Nanobody substitutions against an asparaginase/glutaminase C-terminal domain

A histidine sits in a loop just ahead of a helix, at one end of a binding site that runs from polar and positively charged side chains to a row of hydrophobic ones. The site belongs to an asparaginase/glutaminase C-terminal domain-containing protein from a Chloroflexota bacterium, and the sequence used may be only one domain of it. The binder is a nanobody (VHH) of 119 residues. All structures and binding outcomes described here come from computation, not from experiment.

Target sequence: MSNHDTLPRVDIVYAYGGSDRLLIDAVRENRSDGMVMSGFGSGTFPPIMLEAGSDSIKEGMAVVLASRSTAGRIVSTPKTSKLGFVVADNLHPQKARILLMLSLTLTSDVVVIQEFFDEF

Starting nanobody: QVQLAETGGGLVQPGGARTLSCAASESVLSFNLMGWYRQAPGKPRELVAEIADTGSTEYGDSLKGRFTISRDNAANTVNLQMNNLAPEDTALYYCNALRIARGELHEYWGQGTQVTVSS

A model of the two together, with the target as the first chain:
Amino acid sequence: MSNHDTLPRVDIVYAYGGSDRLLIDAVRENRSDGMVMSGFGSGTFPPIMLEAGSDSIKEGMAVVLASRSTAGRIVSTPKTSKLGFVVADNLHPQKARILLMLSLTLTSDVVVIQEFFDEF
Amino acid sequence: QVQLAETGGGLVQPGGARTLSCAASESVLSFNLMGWYRQAPGKPRELVAEIADTGSTEYGDSLKGRFTISRDNAANTVNLQMNNLAPEDTALYYCNALRIARGELHEYWGQGTQVTVSS
Repeated sequence: MSNHDTLPRVDIVYAYGGSDRLLIDAVRENRSDGMVMSGFGSGTFPPIMLEAGSDSIKEGMAVVLASRSTAGRIVSTPKTSKLGFVVADNLHPQKARILLMLSLTLTSDVVVIQEFFDEF
Repeated sequence: QVQLAETGGGLVQPGGARTLSCAASESVLSFNLMGWYRQAPGKPRELVAEIADTGSTEYGDSLKGRFTISRDNAANTVNLQMNNLAPEDTALYYCNALRIARGELHEYWGQGTQVTVSS
């Protein structure tokens, strides 16, 4: 059982036209326990967001890629896999956030976290 | 056991408005996420709107601006205001709640309330 009195903090950052990295960097600097990055409806992300997310992962943050669209799937790529992102498949961002909050009460291991998302 | 009860459905004319209400048997503040889904015949269930424990709201595609979700803590309800309704909004509308408790994820659904927009 987790020793936390409260659930881990997980923030969501949404992609939009002209996305920059300011919000992702702010989440990282605020020391959130995890982050969900919500991509375009097609399941894609601006490269600058992936770069910022990768920096967060390097500092020990769990980062999940999700999509708002039921028609879009987040597809693992060689780049995202090598960078350590968790993919939420077709879970929309708020459900992905809640699942990540629970996952972080149980483990910090990205491989195990990905298994939780694969089974949900 | 948690129960969710939807009210406010019924028949409405195109262009009309309607408010759906979801009453919970426990405090609405005890859930990490509450929201509304809908399912039209022959279609998958889809997100309409949701409100998180943070107060953040999200909406299904093209519904923001016409639909508004809010949490009424005093009434212990989560409400969906629907404006400018069209026949394509005809569906069974379900309340949904999600909660982390005792190291587990719990999901609850209401029975649904029918909204029918006739032309």

Residues are numbered sequentially along each chain, not by an antibody scheme. The target's histidine is His92, and the helix after it carries Gln94, Lys95, Arg97, Ile98, Met101, Leu102 and Leu106, with Leu7, Tyr14 and Phe120 nearby. Every substitution is in the nanobody. Each variant is built on and compared with the baseline, the best design up to that point, which begins as the starting nanobody.

The first variant changes aspartate 53 to serine in CDR2 and leucine 98 to tryptophan in CDR3. Asp53 forms a salt bridge with the target's Arg97, and Leu98 rests against the target's Ile98. The variant is predicted to bind much more weakly and is dropped. It has no reliable placement on the target. Losing the charge pair or crowding the helix with a large ring could each be responsible.

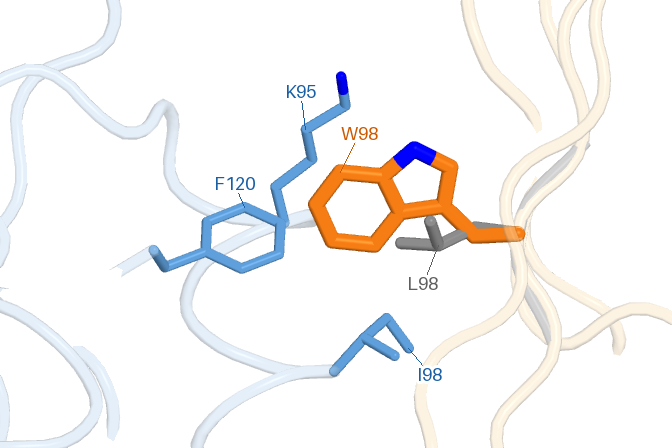
Leucine 98 to tryptophan near target Lys95, Ile98 and Phe120, with the variant laid onto the earlier pose, the old side chain gray, the new one orange and target residues blue. The close-ups each come from a single predicted structure, whose polar contacts are dashed; the description keeps to bonds found in a majority of the models.

In CDR1, asparagine 32 to glycine is paired with leucine 33 to isoleucine. Asn32 lies against the target's Ile98, and Leu33 against its Gln94 and Lys95. Predicted binding is far weaker, so the baseline stands. Again the model cannot settle on a pose. Glycine removes a side chain and loosens the loop, while isoleucine branches closer to the backbone, and either might spoil the fit.

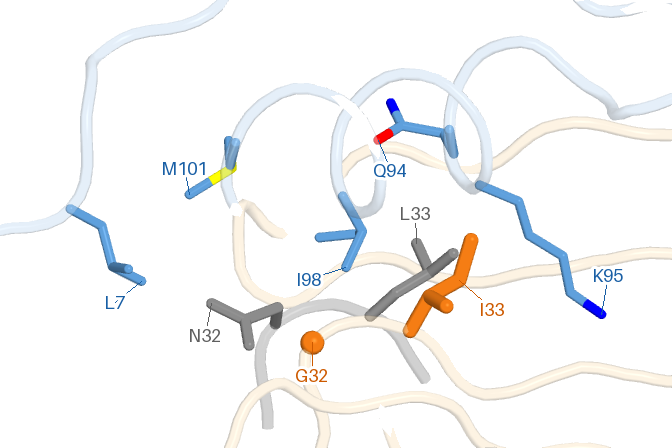
Leucine 33 to isoleucine and asparagine 32 to glycine, with target Leu7, Gln94, Lys95, Ile98 and Met101.

Glutamate 104 to lysine reverses the charge of a CDR3 residue that only grazes the target's Leu102. This variant is predicted to bind more tightly and becomes the baseline. Lys104 makes the same marginal contact, while the nanobody's Leu98 shifts from the target's Ile98 to Lys95. These contacts do not explain the gain.

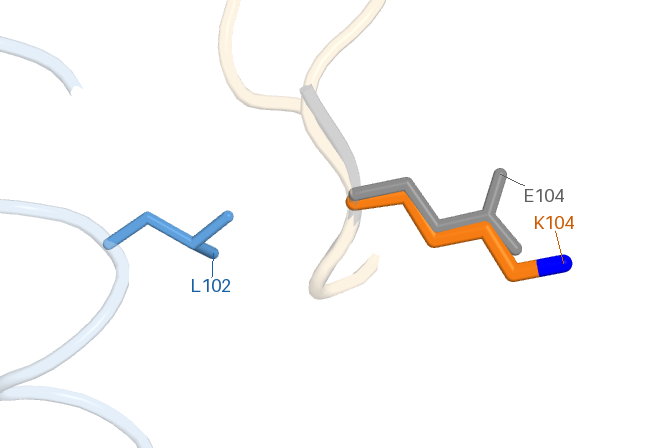
Glutamate 104 to lysine beside target Leu102.

Next door, glycine 103 to leucine places a side chain where the loop just brushes the target's Leu102. The prediction is tighter binding, and the substitution is carried forward. Leu103 meets the target's Leu106, probably extending the hydrophobic contact farther along the helix.

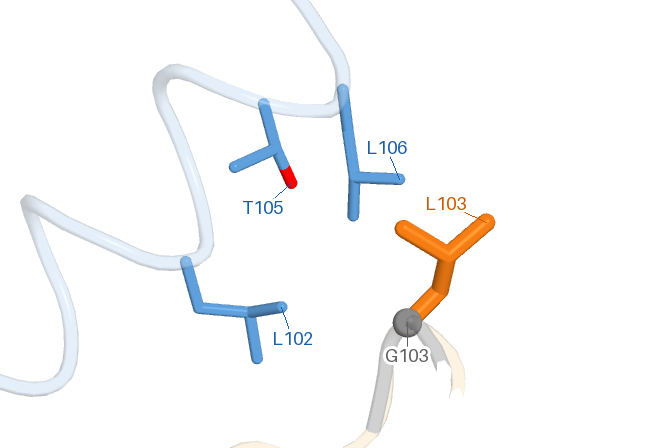
Glycine 103 to leucine, with target Leu102, Thr105 and Leu106.

Aspartate 53 to asparagine keeps the shape of the residue that pairs with the target's Arg97 but removes its charge. The result is predicted to bind far more weakly and is set aside. Asn53 has no persistent contact with the target. The nanobody's Glu50 also stops packing against His92, and its Ile100 loses Met101. Because the two side chains are so close in size, the negative charge is likely what matters here.

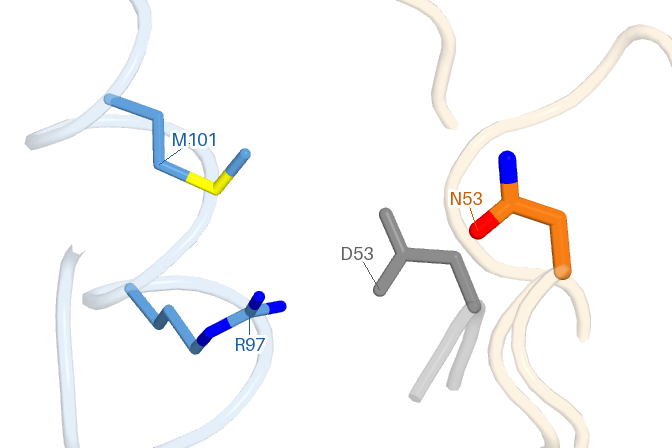
Aspartate 53 to asparagine, with target Arg97 and Met101.

Alanine 52 to lysine lengthens a CDR2 residue in faint contact with the target's Gln94 and Arg97. Much weaker binding is predicted, and Ala52 stays. No dependable pose emerges. Lysine may be too large for this spot, and it would also bring a positive charge close to Arg97.

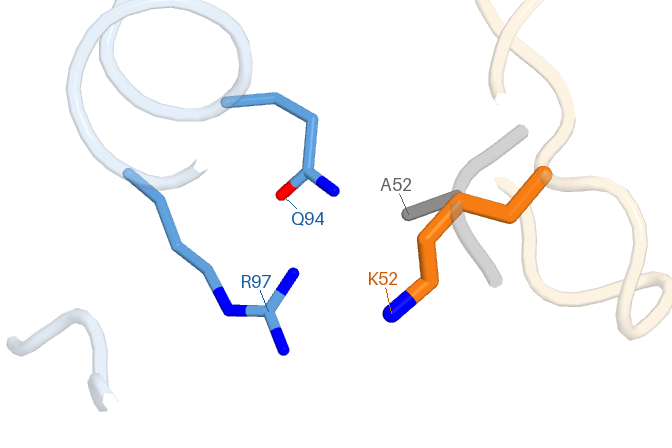
Alanine 52 to lysine, with target Gln94 and Arg97.

Another variant combines alanine 52 to lysine with leucine 33 to aspartate. Ala52 is at the edge of contact with the target's Gln94 and Arg97, while Leu33 covers Gln94 and Lys95. The pair is predicted to bind much more weakly than the baseline and is discarded. Its placement is uncertain too. Lys52 has this effect alone, so the variant says little about Asp33.

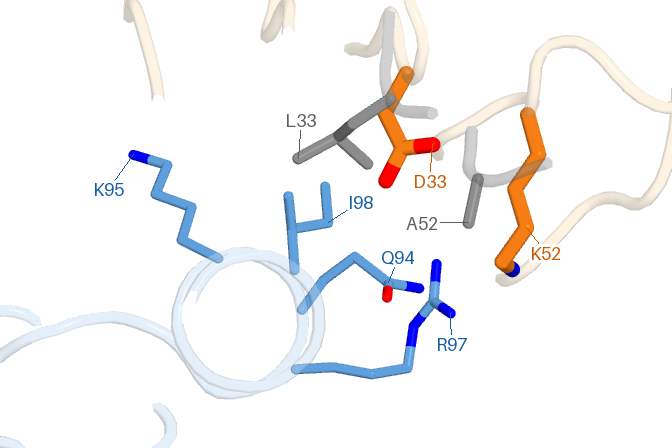
Leucine 33 to aspartate and alanine 52 to lysine, with target Gln94, Lys95, Arg97 and Ile98.

Serine 56 to arginine and glutamate 58 to lysine both add positive charge to CDR2. Ser56 lightly touches the target's Gln94, and Glu58 lies against the target's Tyr14 and hydrogen-bonds to it. Binding is predicted to be far weaker, and neither substitution is kept. The model finds no convincing arrangement. Repulsion from the target's Arg68 and Arg97 is plausible, though the two substitutions cannot be judged separately.

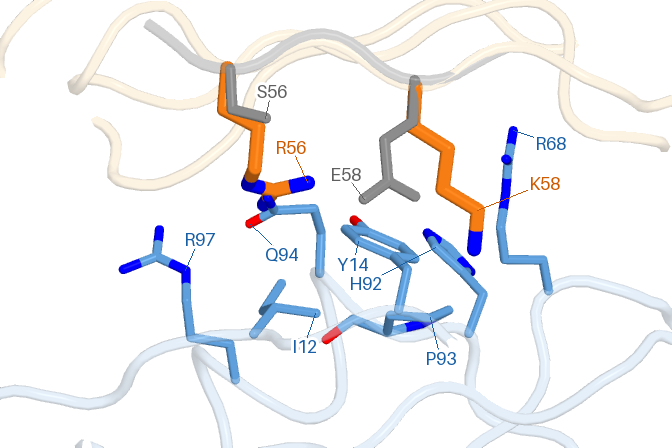
Glutamate 58 to lysine and serine 56 to arginine, with the variant laid onto the earlier pose near target Ile12, Tyr14, Arg68, His92, Pro93, Gln94 and Arg97.

Glutamate 50 to aspartate and aspartate 53 to glutamate shorten one CDR2 acid and lengthen another. Glu50 hydrogen-bonds to the target's His92 and lies against His92 and Gln94, while Asp53 pairs with Arg97. This design is predicted to bind more tightly and takes over as the baseline.

Asp50 now hydrogen-bonds to the target's Gln94, and Glu53 keeps the Arg97 salt bridge. The nanobody's Glu58 leaves Tyr14 for a hydrogen bond to the backbone of Gln94, the backbone of its Ser56 also bonds to Gln94, and its Leu33 reaches Ile98. The new lengths seem to let CDR2 settle around Gln94, but neither substitution can take the credit alone.

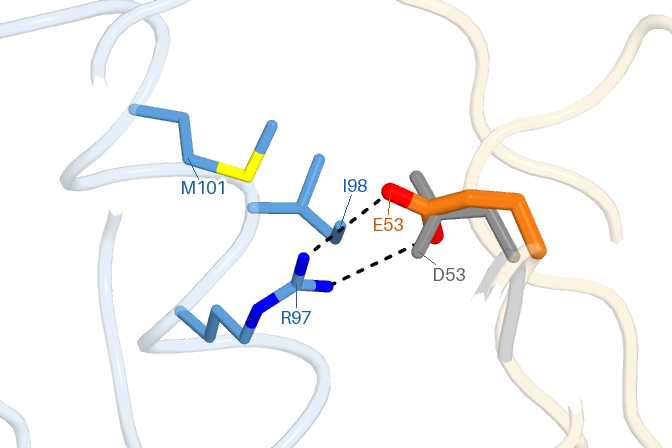
Aspartate 53 to glutamate, with target Arg97, Ile98 and Met101.

Glutamate 58 to phenylalanine replaces the residue that now touches the target's Gln94 and bonds to its backbone. Predicted binding is about the same, so Glu58 remains. The ring contacts the target's Tyr14, Arg68, Thr70, His92, Pro93 and Gln94, and the nanobody's Asp50 gains a hydrogen bond to His92 and packing against Gln94. However, the backbone bond from position 58 is gone, as is the salt bridge from the nanobody's Glu107 to Lys95. The gains and losses may cancel.

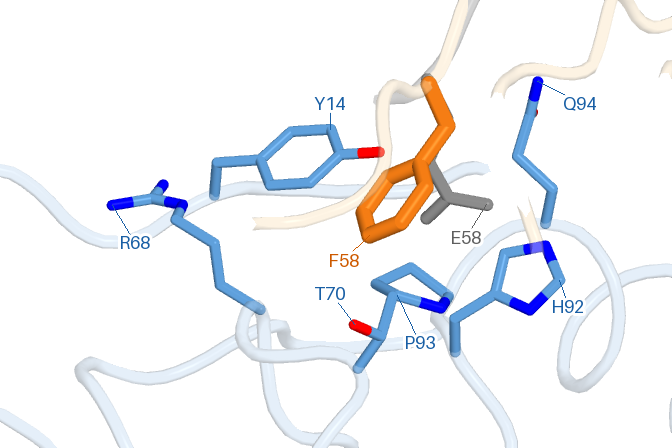
Glutamate 58 to phenylalanine, with target Tyr14, Arg68, Thr70, His92, Pro93 and Gln94.

Leucine 105 to isoleucine reshapes the CDR3 side chain that rests on the target's Phe120. The variant is predicted to bind about as tightly as the baseline and is not adopted. Ile105 retains Phe120 and also touches the target's Ile98, Leu99 and Leu102. Either isomer appears to serve on this hydrophobic patch, and a wider set of neighbors brings no evident benefit.

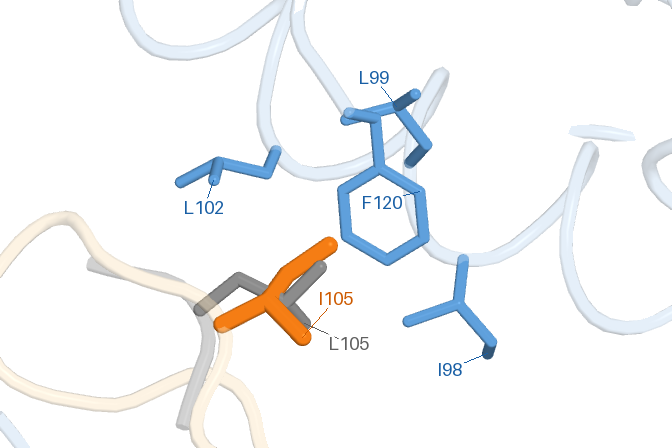
Leucine 105 to isoleucine, with target Ile98, Leu99, Leu102 and Phe120.

Threonine 57 to alanine trims a CDR2 residue that scarcely reaches the target's Gln94. There is no real change in predicted binding, and the baseline holds. Ala57 is just as peripheral, which suggests that the threonine side chain contributes little.

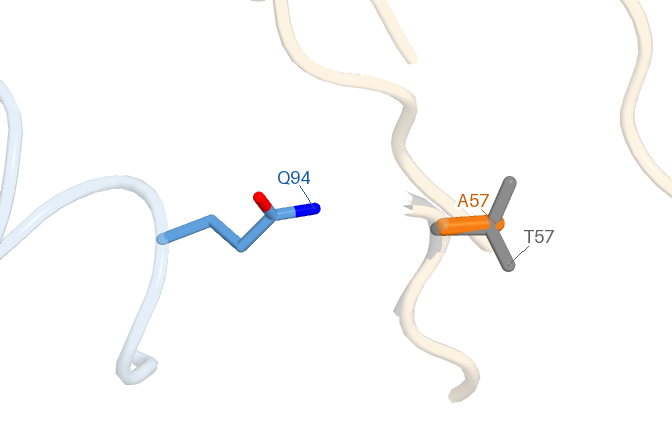
Threonine 57 to alanine near target Gln94.

Isoleucine 100 to leucine moves the branch of a CDR3 side chain nestled among the target's Leu7, Ile98, Met101 and Leu102. It is predicted to bind more weakly, so Ile100 is retained. Leu100 keeps the other partners but loses Met101, and the nanobody's Leu33 slips off Ile98. New contacts from its Asp50 to Gln94 and its Leu105 to Leu99 apparently do not compensate. This patch seems to select for shape as well as hydrophobicity.

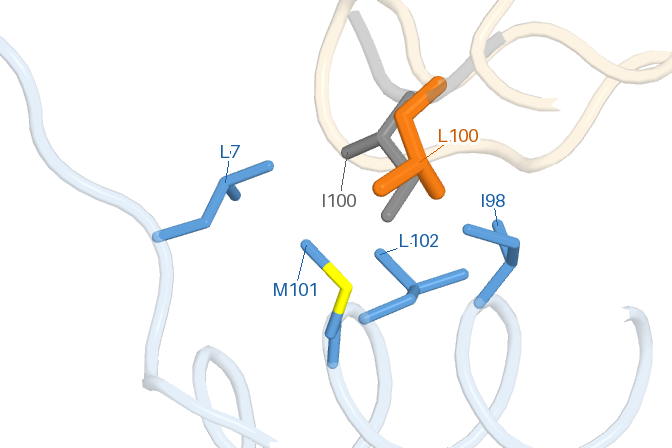
Isoleucine 100 to leucine, with target Leu7, Ile98, Met101 and Leu102.

Aspartate 50 to asparagine comes together with glutamate 58 to tyrosine. Both original acids hydrogen-bond to the target's Gln94, Glu58 to its backbone. The variant is predicted to bind much more weakly and goes no further. Asn50 bonds to the target's His92 instead. Tyr58 bonds to the backbone of Arg68 and lies over His92, Pro93 and Gln94, and the nanobody's Ser56 gains a hydrogen bond to Gln94.

Since phenylalanine is tolerated at position 58, suspicion falls on the lost charge at 50, or on removing two acids at once beside a basic surface. The tyrosine hydroxyl cannot be ruled out.

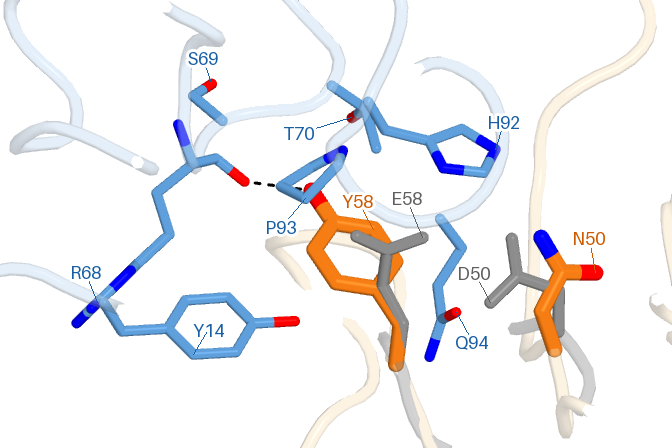
Glutamate 58 to tyrosine and aspartate 50 to asparagine, with target Tyr14, Arg68, Ser69, Thr70, His92, Pro93 and Gln94.

Alanine 52 to serine adds a hydroxyl to the residue that skims the target's Gln94 and Arg97. Binding is predicted to be essentially unchanged, and the baseline keeps alanine. Ser52 makes the same faint contacts, so it appears small enough to fit without adding anything useful.

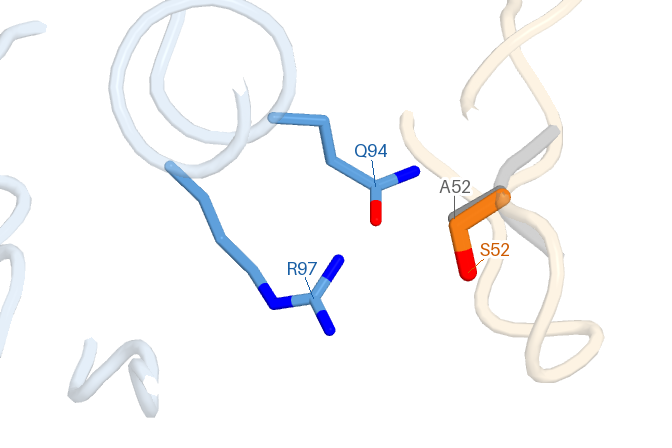
Alanine 52 to serine, with target Gln94 and Arg97.

Leucine 98 to lysine puts a charge on a CDR3 residue that, in the baseline, lies against the target's Lys95 and Ile98. The prediction is much weaker binding, and Leu98 stays. The nanobody adopts a different pose, with Lys98 against the target's Leu106. A positive charge is probably hard to accommodate between a lysine and a hydrophobic side chain.

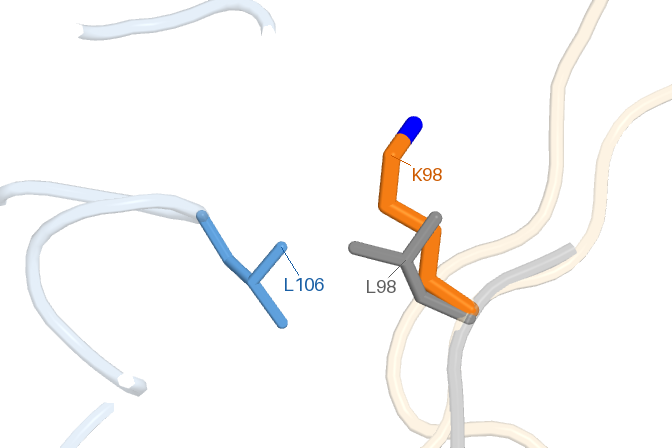
Leucine 98 to lysine near target Leu106, with the old binder laid onto the new pose.

Serine 56 to threonine adds a methyl group to a residue whose backbone hydrogen-bonds to the target's Gln94. The two designs are predicted to bind about equally, leaving the baseline in place. Thr56 preserves the bond, and the nanobody's Glu58 picks up a contact with Arg68. A bond made through the backbone would be expected to survive such a modest side-chain change.

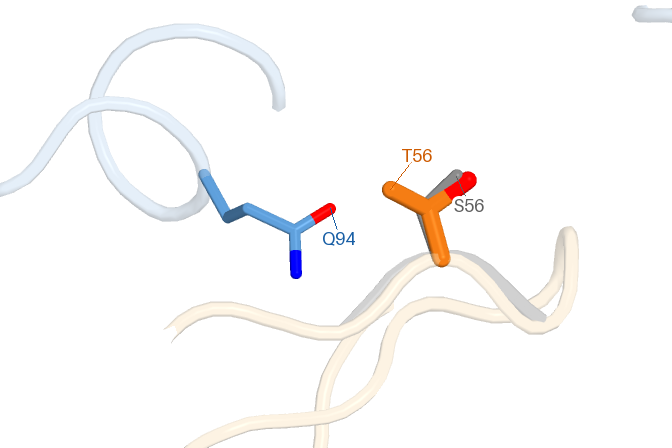
Serine 56 to threonine beside target Gln94.

Alanine 52 to histidine introduces a ring where alanine is only just in reach of the target's Gln94 and Arg97. This variant is predicted to bind far more weakly and is not kept. His52 hydrogen-bonds to Arg97, and the nanobody's Glu58 touches Arg68, but its Glu53 loses the Arg97 salt bridge. Its Asn32 also loses Ile98, and its Ile100 loses Leu7. Taken with lysine and serine, this suggests that position 52 has room only for a small residue.

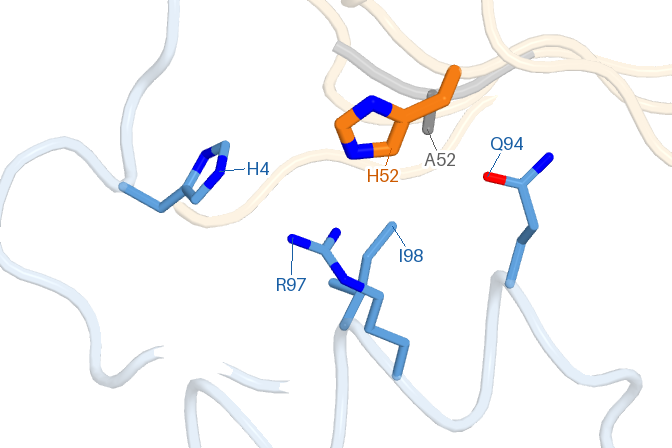
Alanine 52 to histidine, with target His4, Gln94, Arg97 and Ile98.

The best design overall carries glutamate 50 to aspartate, aspartate 53 to glutamate, glycine 103 to leucine and glutamate 104 to lysine. It is predicted to bind much more tightly than the starting nanobody, and its interface is modelled with confidence.

Final nanobody: QVQLAETGGGLVQPGGARTLSCAASESVLSFNLMGWYRQAPGKPRELVADIAETGSTEYGDSLKGRFTISRDNAANTVNLQMNNLAPEDTALYYCNALRIARLKLHEYWGQGTQVTVSS

The framework contributes in this model as well. The nanobody's Tyr37 hydrogen-bonds to the target's Lys95, its Leu47 lies against His92, and its Asp61 bonds to Ser69 and the backbone of Thr70. None of these positions is varied.

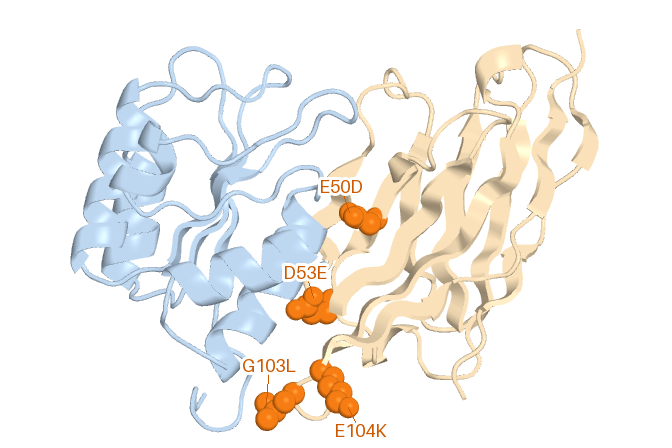
The whole final complex, with the target pale blue, the nanobody pale orange and the side chains that differ from the start as orange spheres.

At the polar end of this site, the predictions favor acidic side chains on the binder. Position 53 needs aspartate or glutamate to pair with the target's Arg97, and position 52 beside it should stay small, as alanine or serine. Asp50 together with Glu53 supports hydrogen bonds to the target's Gln94, and Glu107 pairs with its Lys95. Position 58 accepts glutamate or phenylalanine, and modest changes at 56 and 57 make little difference.

Along the rest of the helix, the predictions favor aliphatic side chains of the appropriate shape. These are leucine at 98 against the target's Lys95 and Ile98, isoleucine at 100 among Leu7, Ile98, Met101 and Leu102, leucine at 103 against Leu106, and leucine or isoleucine at 105 against Phe120. Lysine is preferred to glutamate at 104 for reasons that remain unclear. Asn32 and Leu33 are safest left alone, although they are changed only in combinations.

The predictions argue against neutralizing position 53, enlarging 52, placing lysine at 98 or exchanging Ile100 for leucine. They also disfavor adding positive charge at 56 and 58 together, or replacing the acids at both 50 and 58. Extra contacts alone do not ensure tighter predicted binding, particularly when they come at the cost of a salt bridge.